# Tuning a helical minibinder, side chain by side chain

The starting design is a 72-residue minibinder whose three helices sit against the helical C-terminal region of its target, a winged helix-turn-helix transcriptional regulator from Haloferacales. Every structure and binding outcome here is computed, not measured.

Target sequence: MLEPRQLNEADREILDELHEGRASPSYLSEQTGVEQTYINQRLRRLDEHGHVDNLARGLWELVDDPRDADGAGDEDDVEELKRHVRAAGEAIEEQDVDALRRHVRAAYEVISDE

Starting design: SNLPSSAELKEIIKEELRILWNVIPNMTEGELKQPAMRRRLFSMLRVLMDLIDQRREAIREERRRAAAAANQ

Computed backbone of the complex, before any changes:
């Protein structure tokens, strides 16, 4: 499985397009501006690591975005929690009690809904 | 080993947030202006950030182990 930092710009653009739906290499080339031969190379690497799947000749589907892997919900919660904790800190600096309550409650709801 | 799992860290973070939540509901604007209260709140937030960072690392380690096992 690839780490997010092992993805180059082309990989990220391919994954972003596949979030919108299944796509051919020619469609991906058109949308990203990346040469189709290179698109195919990146798709094969992503496929090799289980991130995309070739459903038929020339049709690719997103399976597992390495930026959003199976633990992505847990890591998304981490970043969402951190956003609310940071906002709580800002509310303390601004002396905004209502914002402080909102962000602490939001953080609790995020961790509790897992 | 003695390091908490991601699931254990989740429960610790929930408890720390519950404690923080019990401090805030009765807090007035005047109390939030007090330096001692702000220091207490920032200290609690620092503990939370450290625990959240620890949980992130635990999740990543558990995911790497699962991925390695699947490739065996």
């Amino acid at each position: 499985m690839l780490e997010p930092r092992q993805l180059n710009e082309a990989d990220r653009e391919i994954l972003d397009e596949l979030h919108e739906g299944r796509a051919s290499p020619s469609y991906l080339s058109e949308q990203t501006g990346v040469e189709q031969t290179y698109i195919n190379q990146r798709l094969r690497r992503l496929d090799e690591h289980g991130h995309v799947d070739n459903l038929a000749r020339g049709l690719w589907e997103l399976v597992d975005d390495p930026r959003d892997a199976d633990g992505a919900g847990d890591e998304d919660d981490v970043e969402e929690l951190k956003r609310h904790v940071r906002a709580a800190g800002e509310a303390i600096e601004e002396q905004d009690v209502d914002a402080l309550r909102r962000h602490v409650r939001a953080a609790y709801e995020v961790i509790s809904d897992e | 080993s003695n390091l908490p799992s991601s699931a254990e860290l989740k429960e610790i973070i929930k408890e720390e947030l519950r404690i923080l939540w019990n401090v805030i509901p009765n807090m007035t604007e005047g109390e939030l202006k007090q330096p001692a209260m702000r220091r207490r709140l920032f200290s609690m937030l620092r503990v939370l950030m450290d625990l959240i960072d620890q949980r992130r690392e635990a999740i990543r380690e558990e995911r790497r182990r699962a991925a390695a096992a699947a490739n065996q």

The binder's first helix lies along the target from Leu100 to Glu114, and its short second helix sits near target Val97. The long third helix runs from target Ile92 toward an acidic patch formed by target Asp74, Glu75 and Glu79.

Each mutant is made from, and compared with, the working design, meaning the best so far. Its changes carry forward only if predicted binding improves.

## 1. Does Leu41Ile/Asn71Tyr reduce affinity for the target?

Prediction: No, affinity seems steady. Leucine and isoleucine at position 41, in the third helix, both rest against target Ile92, although binder Leu32 loses its contact with that residue. Position 71 has no lasting target contact in either form. The starting design stays.

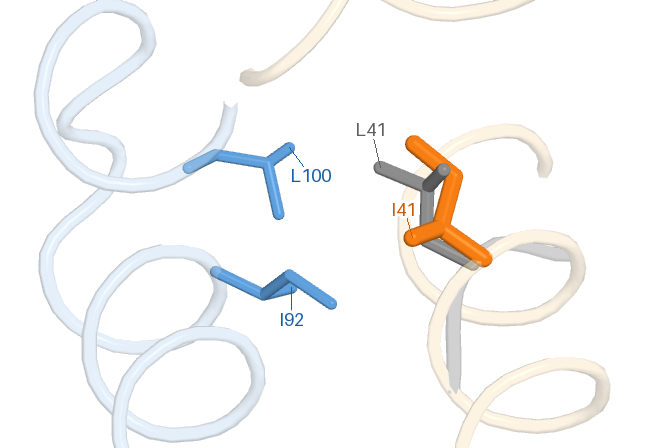
Leu41Ile beside target Ile92 and Leu100, with the old binder overlaid on the new pose, the old side chain gray, the new one orange and target residues blue. Only one of the repeated predictions is pictured each time, with dashes for its possible hydrogen bonds; the description keeps to bonds found in a majority of the models.

## 2. Is Phe42Met bad news for binding?

Prediction: No, good news: modelled binding rises. Phenylalanine in the third helix touches target Gly89, Ile92 and Glu93, while methionine keeps only the first two. Its flexible chain may fit this shallow surface better than a rigid ring. Among other shifts, binder Leu17 gains target Ile111. This becomes the working design.

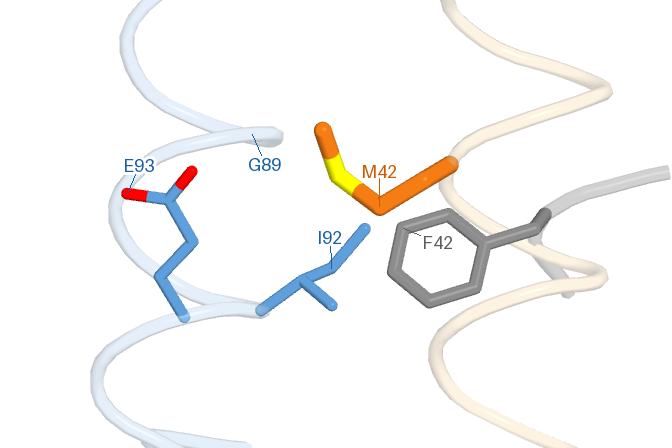
Phe42Met with target Gly89, Ile92 and Glu93.

## 3. Which way, if any, does Met42Ile move binding?

Prediction: Downward, as computed binding deteriorates. Isoleucine still meets target Ile92 but no longer reaches Gly89. Being hydrophobic is apparently not enough here, and a shorter, branched side chain probably leaves the surface over the glycine uncovered. Met42 stays.

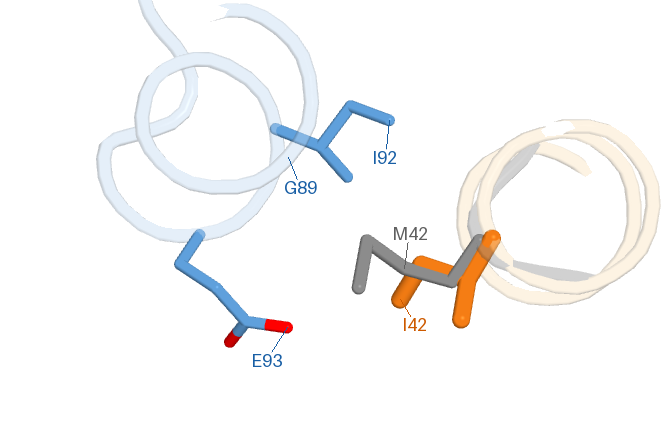
Met42Ile with target Gly89, Ile92 and Glu93.

## 4. What effect does Arg65Gln have on affinity?

Prediction: There is no discernible effect on expected affinity. Neither side chain engages the target steadily from this spot late in the third helix. Binder Arg60 and Arg64 gain salt bridges to target Asp53 and Glu61, respectively, but Arg64 also approaches the like-charged target Arg22. The change is dropped.

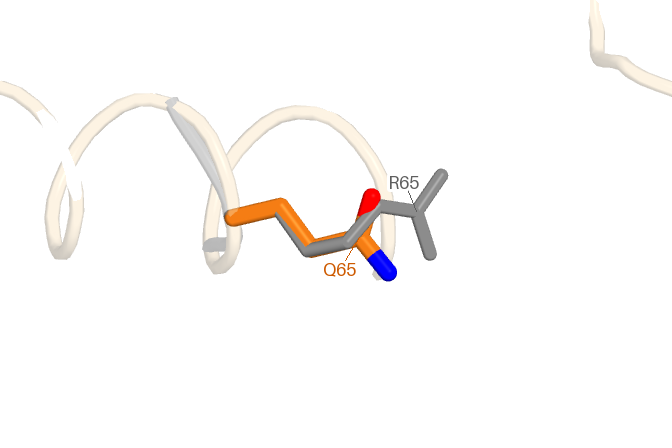
Arg65Gln, old binder overlaid on the new pose, with no target residue near enough to draw.

## 5. Does Lys10Pro/Arg63Phe weaken binding?

Prediction: Yes, affinity seems to fall sharply. In the working design, Lys10 contacts target Ile111 and Glu114, while Arg63 hydrogen-bonds to the backbone of target Gly71 and pairs with Glu75. The mutant cannot be placed reliably, so its contacts are unknown. Proline may disturb the first helix, and phenylalanine cannot form a salt bridge, but their effects cannot be separated. Neither is kept.

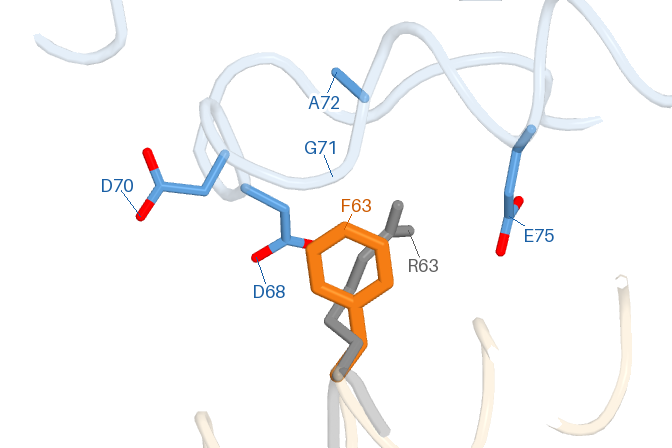
Arg63Phe, laid onto the earlier design's pose, near target Asp68, Asp70, Gly71, Ala72 and Glu75.

## 6. Does Lys10Phe spell trouble for binding?

Prediction: Yes, modelled binding suffers. Phenylalanine preserves the contact with target Ile111 but loses Glu114, including the hydrogen bond to its backbone. Binder Lys14 and Leu20 also lose contacts. The target's acidic tail probably suits a positive hydrogen-bond donor better than a nonpolar ring. The working design stands.

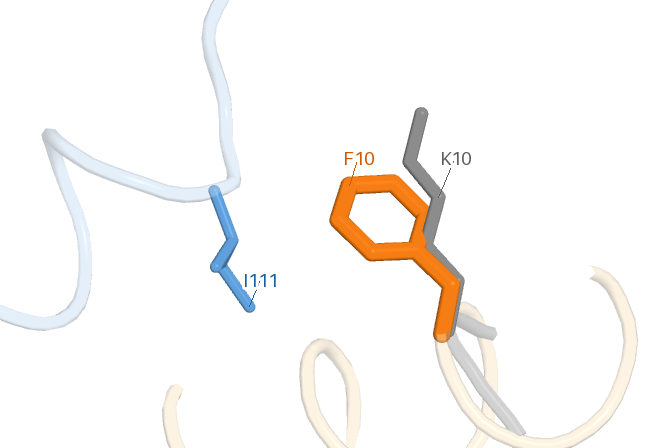
Lys10Phe beside target Ile111, old binder overlaid on the new pose.

## 7. In which direction, if any, does Arg18Met shift binding?

Prediction: Computed binding moves neither way. Both side chains lean on target Tyr108 from the first helix, suggesting that this contact needs a long side chain more than it needs a charge. Arg18 stays.

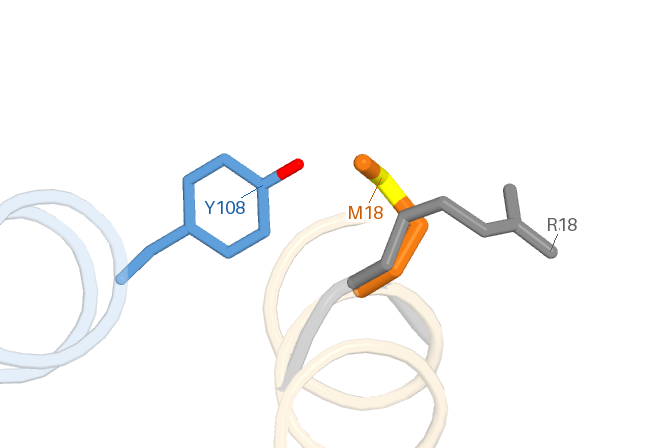
Arg18Met beside target Tyr108, old binder overlaid on the new pose.

## 8. How does Met27Ile affect affinity?

Prediction: Expected affinity increases. In the loop after the first helix, methionine only grazes target Val97, Leu100 and Arg101. With isoleucine, the binder's backbone hydrogen-bonds to Arg101. The starting design makes that bond with methionine too, so the branched side chain may simply steady a loop shape that is already available. Ile27 joins the working design.

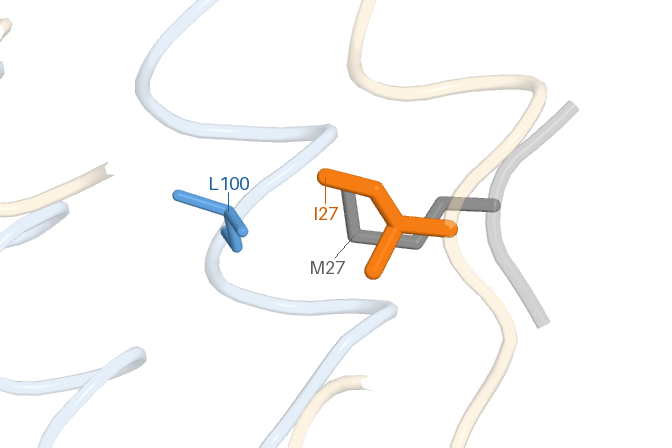
Met27Ile next to target Leu100.

## 9. Does Arg55Tyr/Arg56Glu lower affinity?

Prediction: Yes, affinity seems to drop a long way. These third-helix arginines form salt bridges with target Glu114 and Glu79, respectively. Tyr55 trades its bridge for packing against target Val78 and Ile111. Glu56 gains a bridge to target Lys82 but puts negative charge beside Glu79. Binder Lys10 also lets go of Glu114. Poorer charge matching is a plausible cause, though neither change is tested alone. Both are discarded.

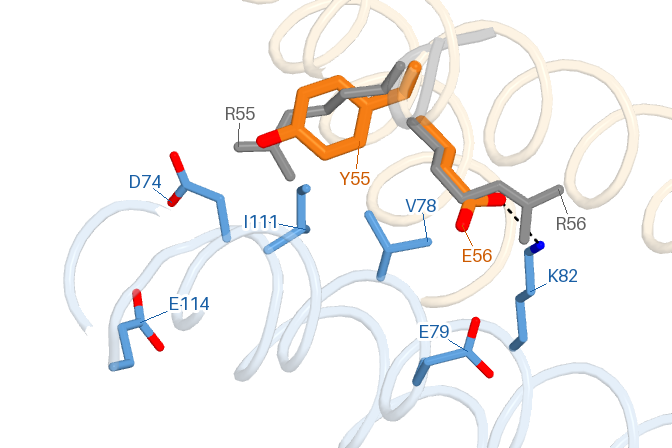
Arg55Tyr/Arg56Glu among target Asp74, Val78, Glu79, Lys82, Ile111 and Glu114.

## 10. Is Lys10Arg/Ile52Leu bad news for binding?

Prediction: No, modelled binding strengthens. Arg10 keeps lysine's contacts and adds a hydrogen bond to the backbone of target Ile111 and a salt bridge with Glu114. In the third helix, Leu52 retains target Leu81 and Lys82 and adds Val78. Arginine's extra hydrogen-bond donors, leucine's shape or both could be responsible. Both carry forward.

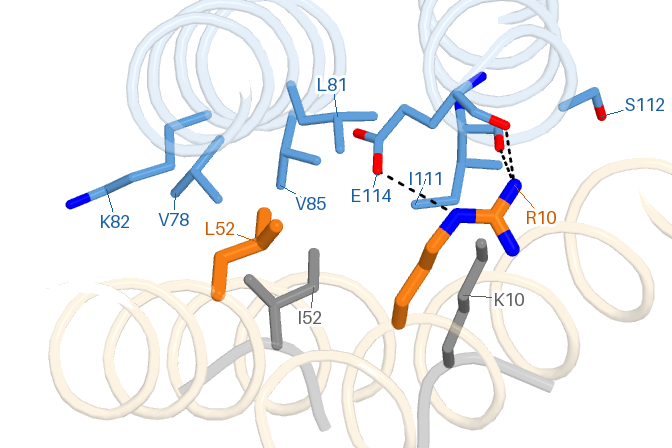
Lys10Arg/Ile52Leu with target Val78, Leu81, Lys82, Val85, Ile111, Ser112 and Glu114.

## 11. Which way, if any, does binding go with Ile59Lys/Arg63Lys?

Prediction: Computed binding goes steeply downward. Ile59 lies against target Asp74 and Glu75, whereas Lys59 pairs with Asp77 instead. Lys63 loses arginine's hold on target Gly71 and Glu75, and binder Arg56 and Arg60 lose Glu75 as well. Positive charge alone seems insufficient for this acidic patch, where reach and shape probably matter too. Neither change survives.

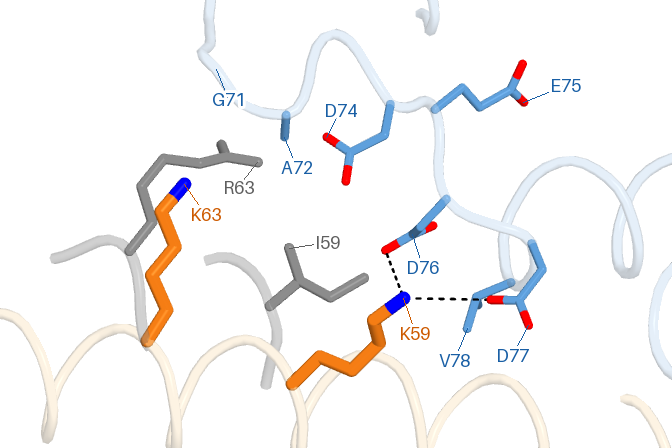
Ile59Lys/Arg63Lys near target Gly71, Asp74, Glu75 and Asp77.

## 12. What does Pro25Lys/Asp53Gly do to affinity?

Prediction: Expected affinity increases. Position 25, ending the first helix, only brushes target Arg101 before and after. In the third helix, Gly53 gives up aspartate's salt bridge with target Lys82. Elsewhere, binder Lys14, Trp21 and Ile27 gain target Tyr108, Arg101 and Val97, respectively, while other contacts disappear. The contacts do not clearly explain the gain. Both changes enter the working design.

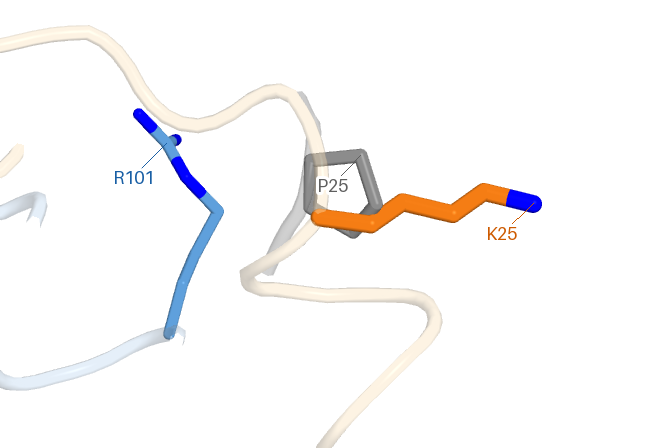
Pro25Lys beside target Arg101, old binder overlaid on the new pose.

## 13. Does Arg18Lys/Ile27Val cost any affinity?

Prediction: No, affinity seems to hold. Lys18 settles against target Tyr108, which Arg18 now only skims. Val27 matches isoleucine's contact with target Val97 and its backbone hydrogen bond to Arg101, consistent with either branched residue supporting the loop. The working design is unchanged.

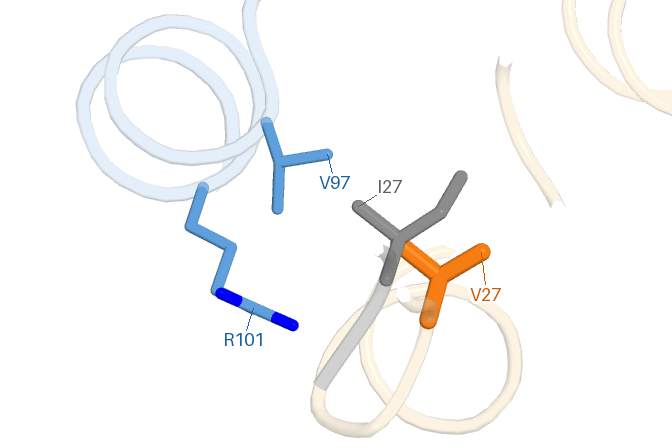
Ile27Val with target Val97 and Arg101.

## 14. Is Leu32Asn/Leu41Ile a problem for binding?

Prediction: Yes, modelled binding suffers badly. From the second helix, Leu32 covers target Gln95, Val97 and Leu100, while polar asparagine keeps only Val97. Ile41 holds target Ile92 and adds Leu100, but binder Ile27, Arg38 and Met42 shed contacts. Leu41Ile appears harmless in mutant 1, so losing the hydrophobic Leu32 is the likelier cause. Both changes are dropped.

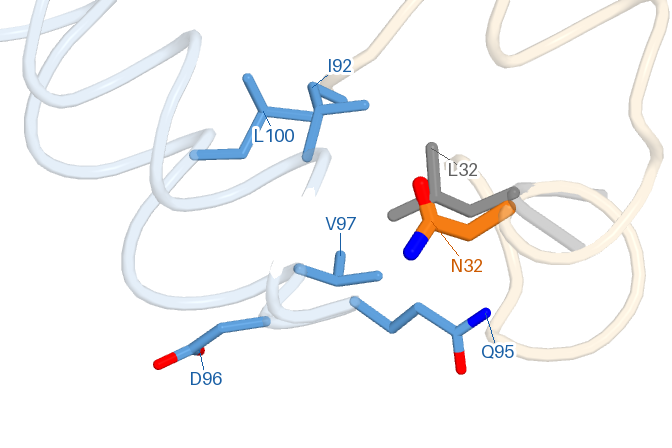
Leu32Asn among target Ile92, Gln95, Asp96, Val97 and Leu100.

## 15. Does Gln34Met push binding in either direction?

Prediction: No, computed binding stays level. This residue sits in the loop before the third helix, where neither glutamine nor methionine finds a stable partner on the target. Gln34 remains.

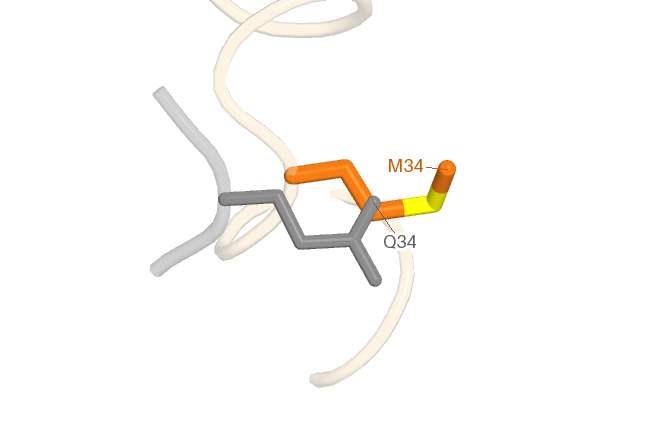
Gln34Met, with no target residue close enough to show.

## 16. What is the effect of Asn26Glu on affinity?

Prediction: Expected affinity shows no clear change. Glutamate could in principle pair with target Arg101, but from this loop position it makes only glancing contact, just as asparagine does. Nearby opposite charges do not guarantee a salt bridge. Asn26 stays.

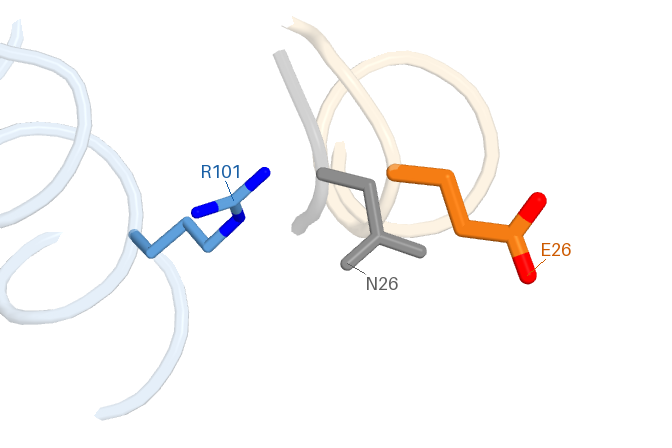
Asn26Glu beside target Arg101.

## 17. Does Glu29Pro reduce affinity?

Prediction: No, affinity seems steady. Both residues touch target Val97, and binder Met49 picks up target Arg86. Position 29 is near the start of the second helix, where proline is often tolerated, which may explain the lack of a penalty. The change is not carried forward.

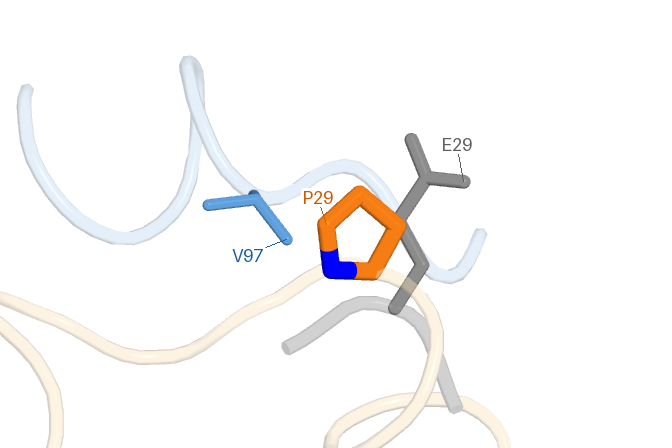
Glu29Pro beside target Val97.

## 18. Is Met49Tyr/Arg60Leu bad news for binding?

Prediction: Yes, modelled binding weakens. In the third helix, Tyr49 meets target Lys82 and Val85 just as methionine does. Leu60 loses arginine's salt bridge to target Glu75 and hardly reaches that residue, and binder Ile59 loses it too. The missing bridge is a reasonable suspect, although tyrosine's bulk could contribute. Neither is kept.

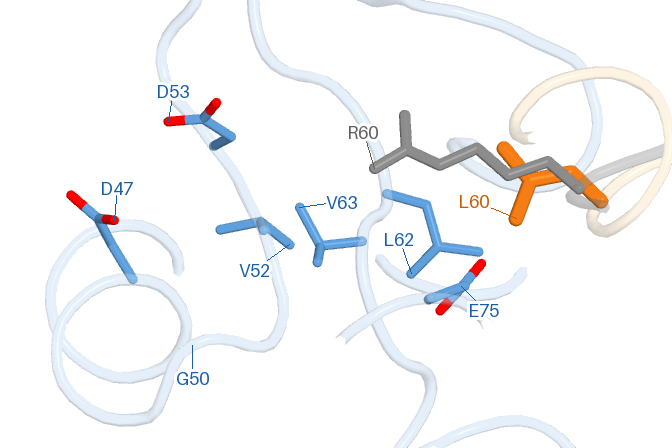
Arg60Leu with target residues including Asp47, Asp53, Leu62 and Glu75.

## 19. Which way, if any, does Leu45Phe/Arg60Gln take binding?

Prediction: Downward, with computed binding deteriorating greatly. Phe45 keeps leucine's contacts with target Val85, Ala88 and Ile92 and adds Gly89, Leu100 and Val104. Yet binder Lys14 and Ile27 lose contacts, so the ring may be crowding the middle of the interface. Gln60 also forfeits the salt bridge to target Glu75, leaving the blame unresolved. The working design stands.

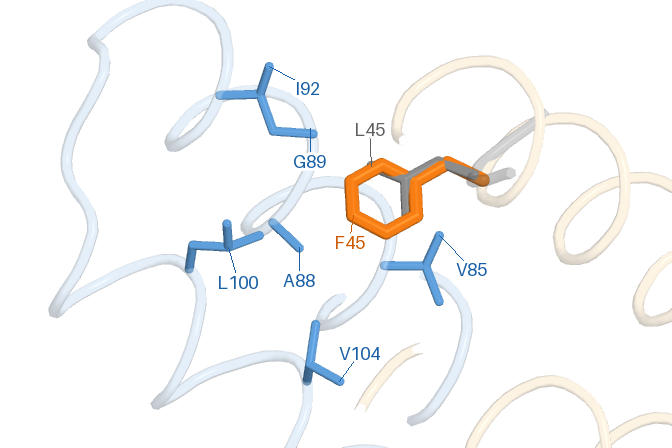
Leu45Phe among target Val85, Ala88, Gly89, Ile92, Leu100 and Val104.

## The final design

The best design overall is mutant 12, which is predicted to bind far better than the start and has a confidently modelled interface. It carries Lys10Arg/Pro25Lys/Met27Ile/Phe42Met/Ile52Leu/Asp53Gly.

Final sequence: SNLPSSAELREIIKEELRILWNVIKNITEGELKQPAMRRRLMSMLRVLMDLLGQRREAIREERRRAAAAANQ

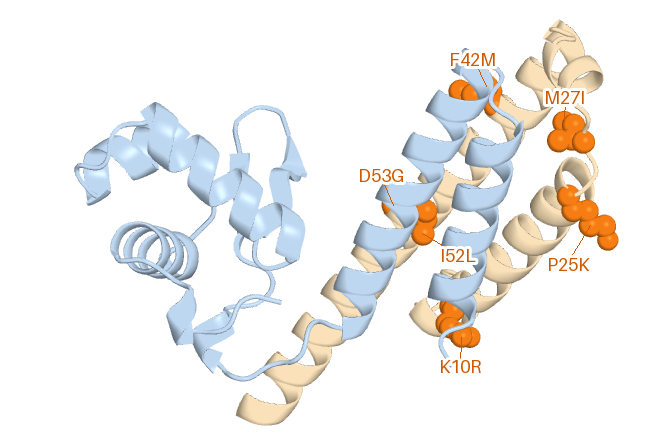
The whole final complex, with the target pale blue, the binder pale orange and side chains that differ from the start as orange spheres.

## What this target wants from a binder

The predictions favor a closely fitted hydrophobic center. Binder Ile13, Leu17, Leu20, Trp21 and Ile24 line the target helix from Leu100 to Ile111, though none is varied here. Binder Leu32 covers target Val97 and Leu100, while Leu41, Met42, Leu45, Met49 and Leu52 follow the target from Ile92 to Val78. Flexible methionine is preferred at binder position 42, and isoleucine or valine suits position 27, whose backbone bonds to target Arg101.

At the edges, the predictions favor long, positive side chains: arginine or lysine at binder position 10 for the target's acidic tail, and arginines at 56, 60 and 63 for target Glu79 and Glu75. Much of that evidence comes from paired changes, so the pattern is firmer than any single assignment.

The models argue against stripping those charges, assuming lysine can replace arginine, or making position 32 polar. They also suggest caution with aromatic rings at binder positions 10, 42, 45, 49 and 55, since touching more of the target need not improve predicted binding. Binder positions 18, 26, 29, 34, 65 and 71 tolerate the changes tried and appear to offer the most freedom.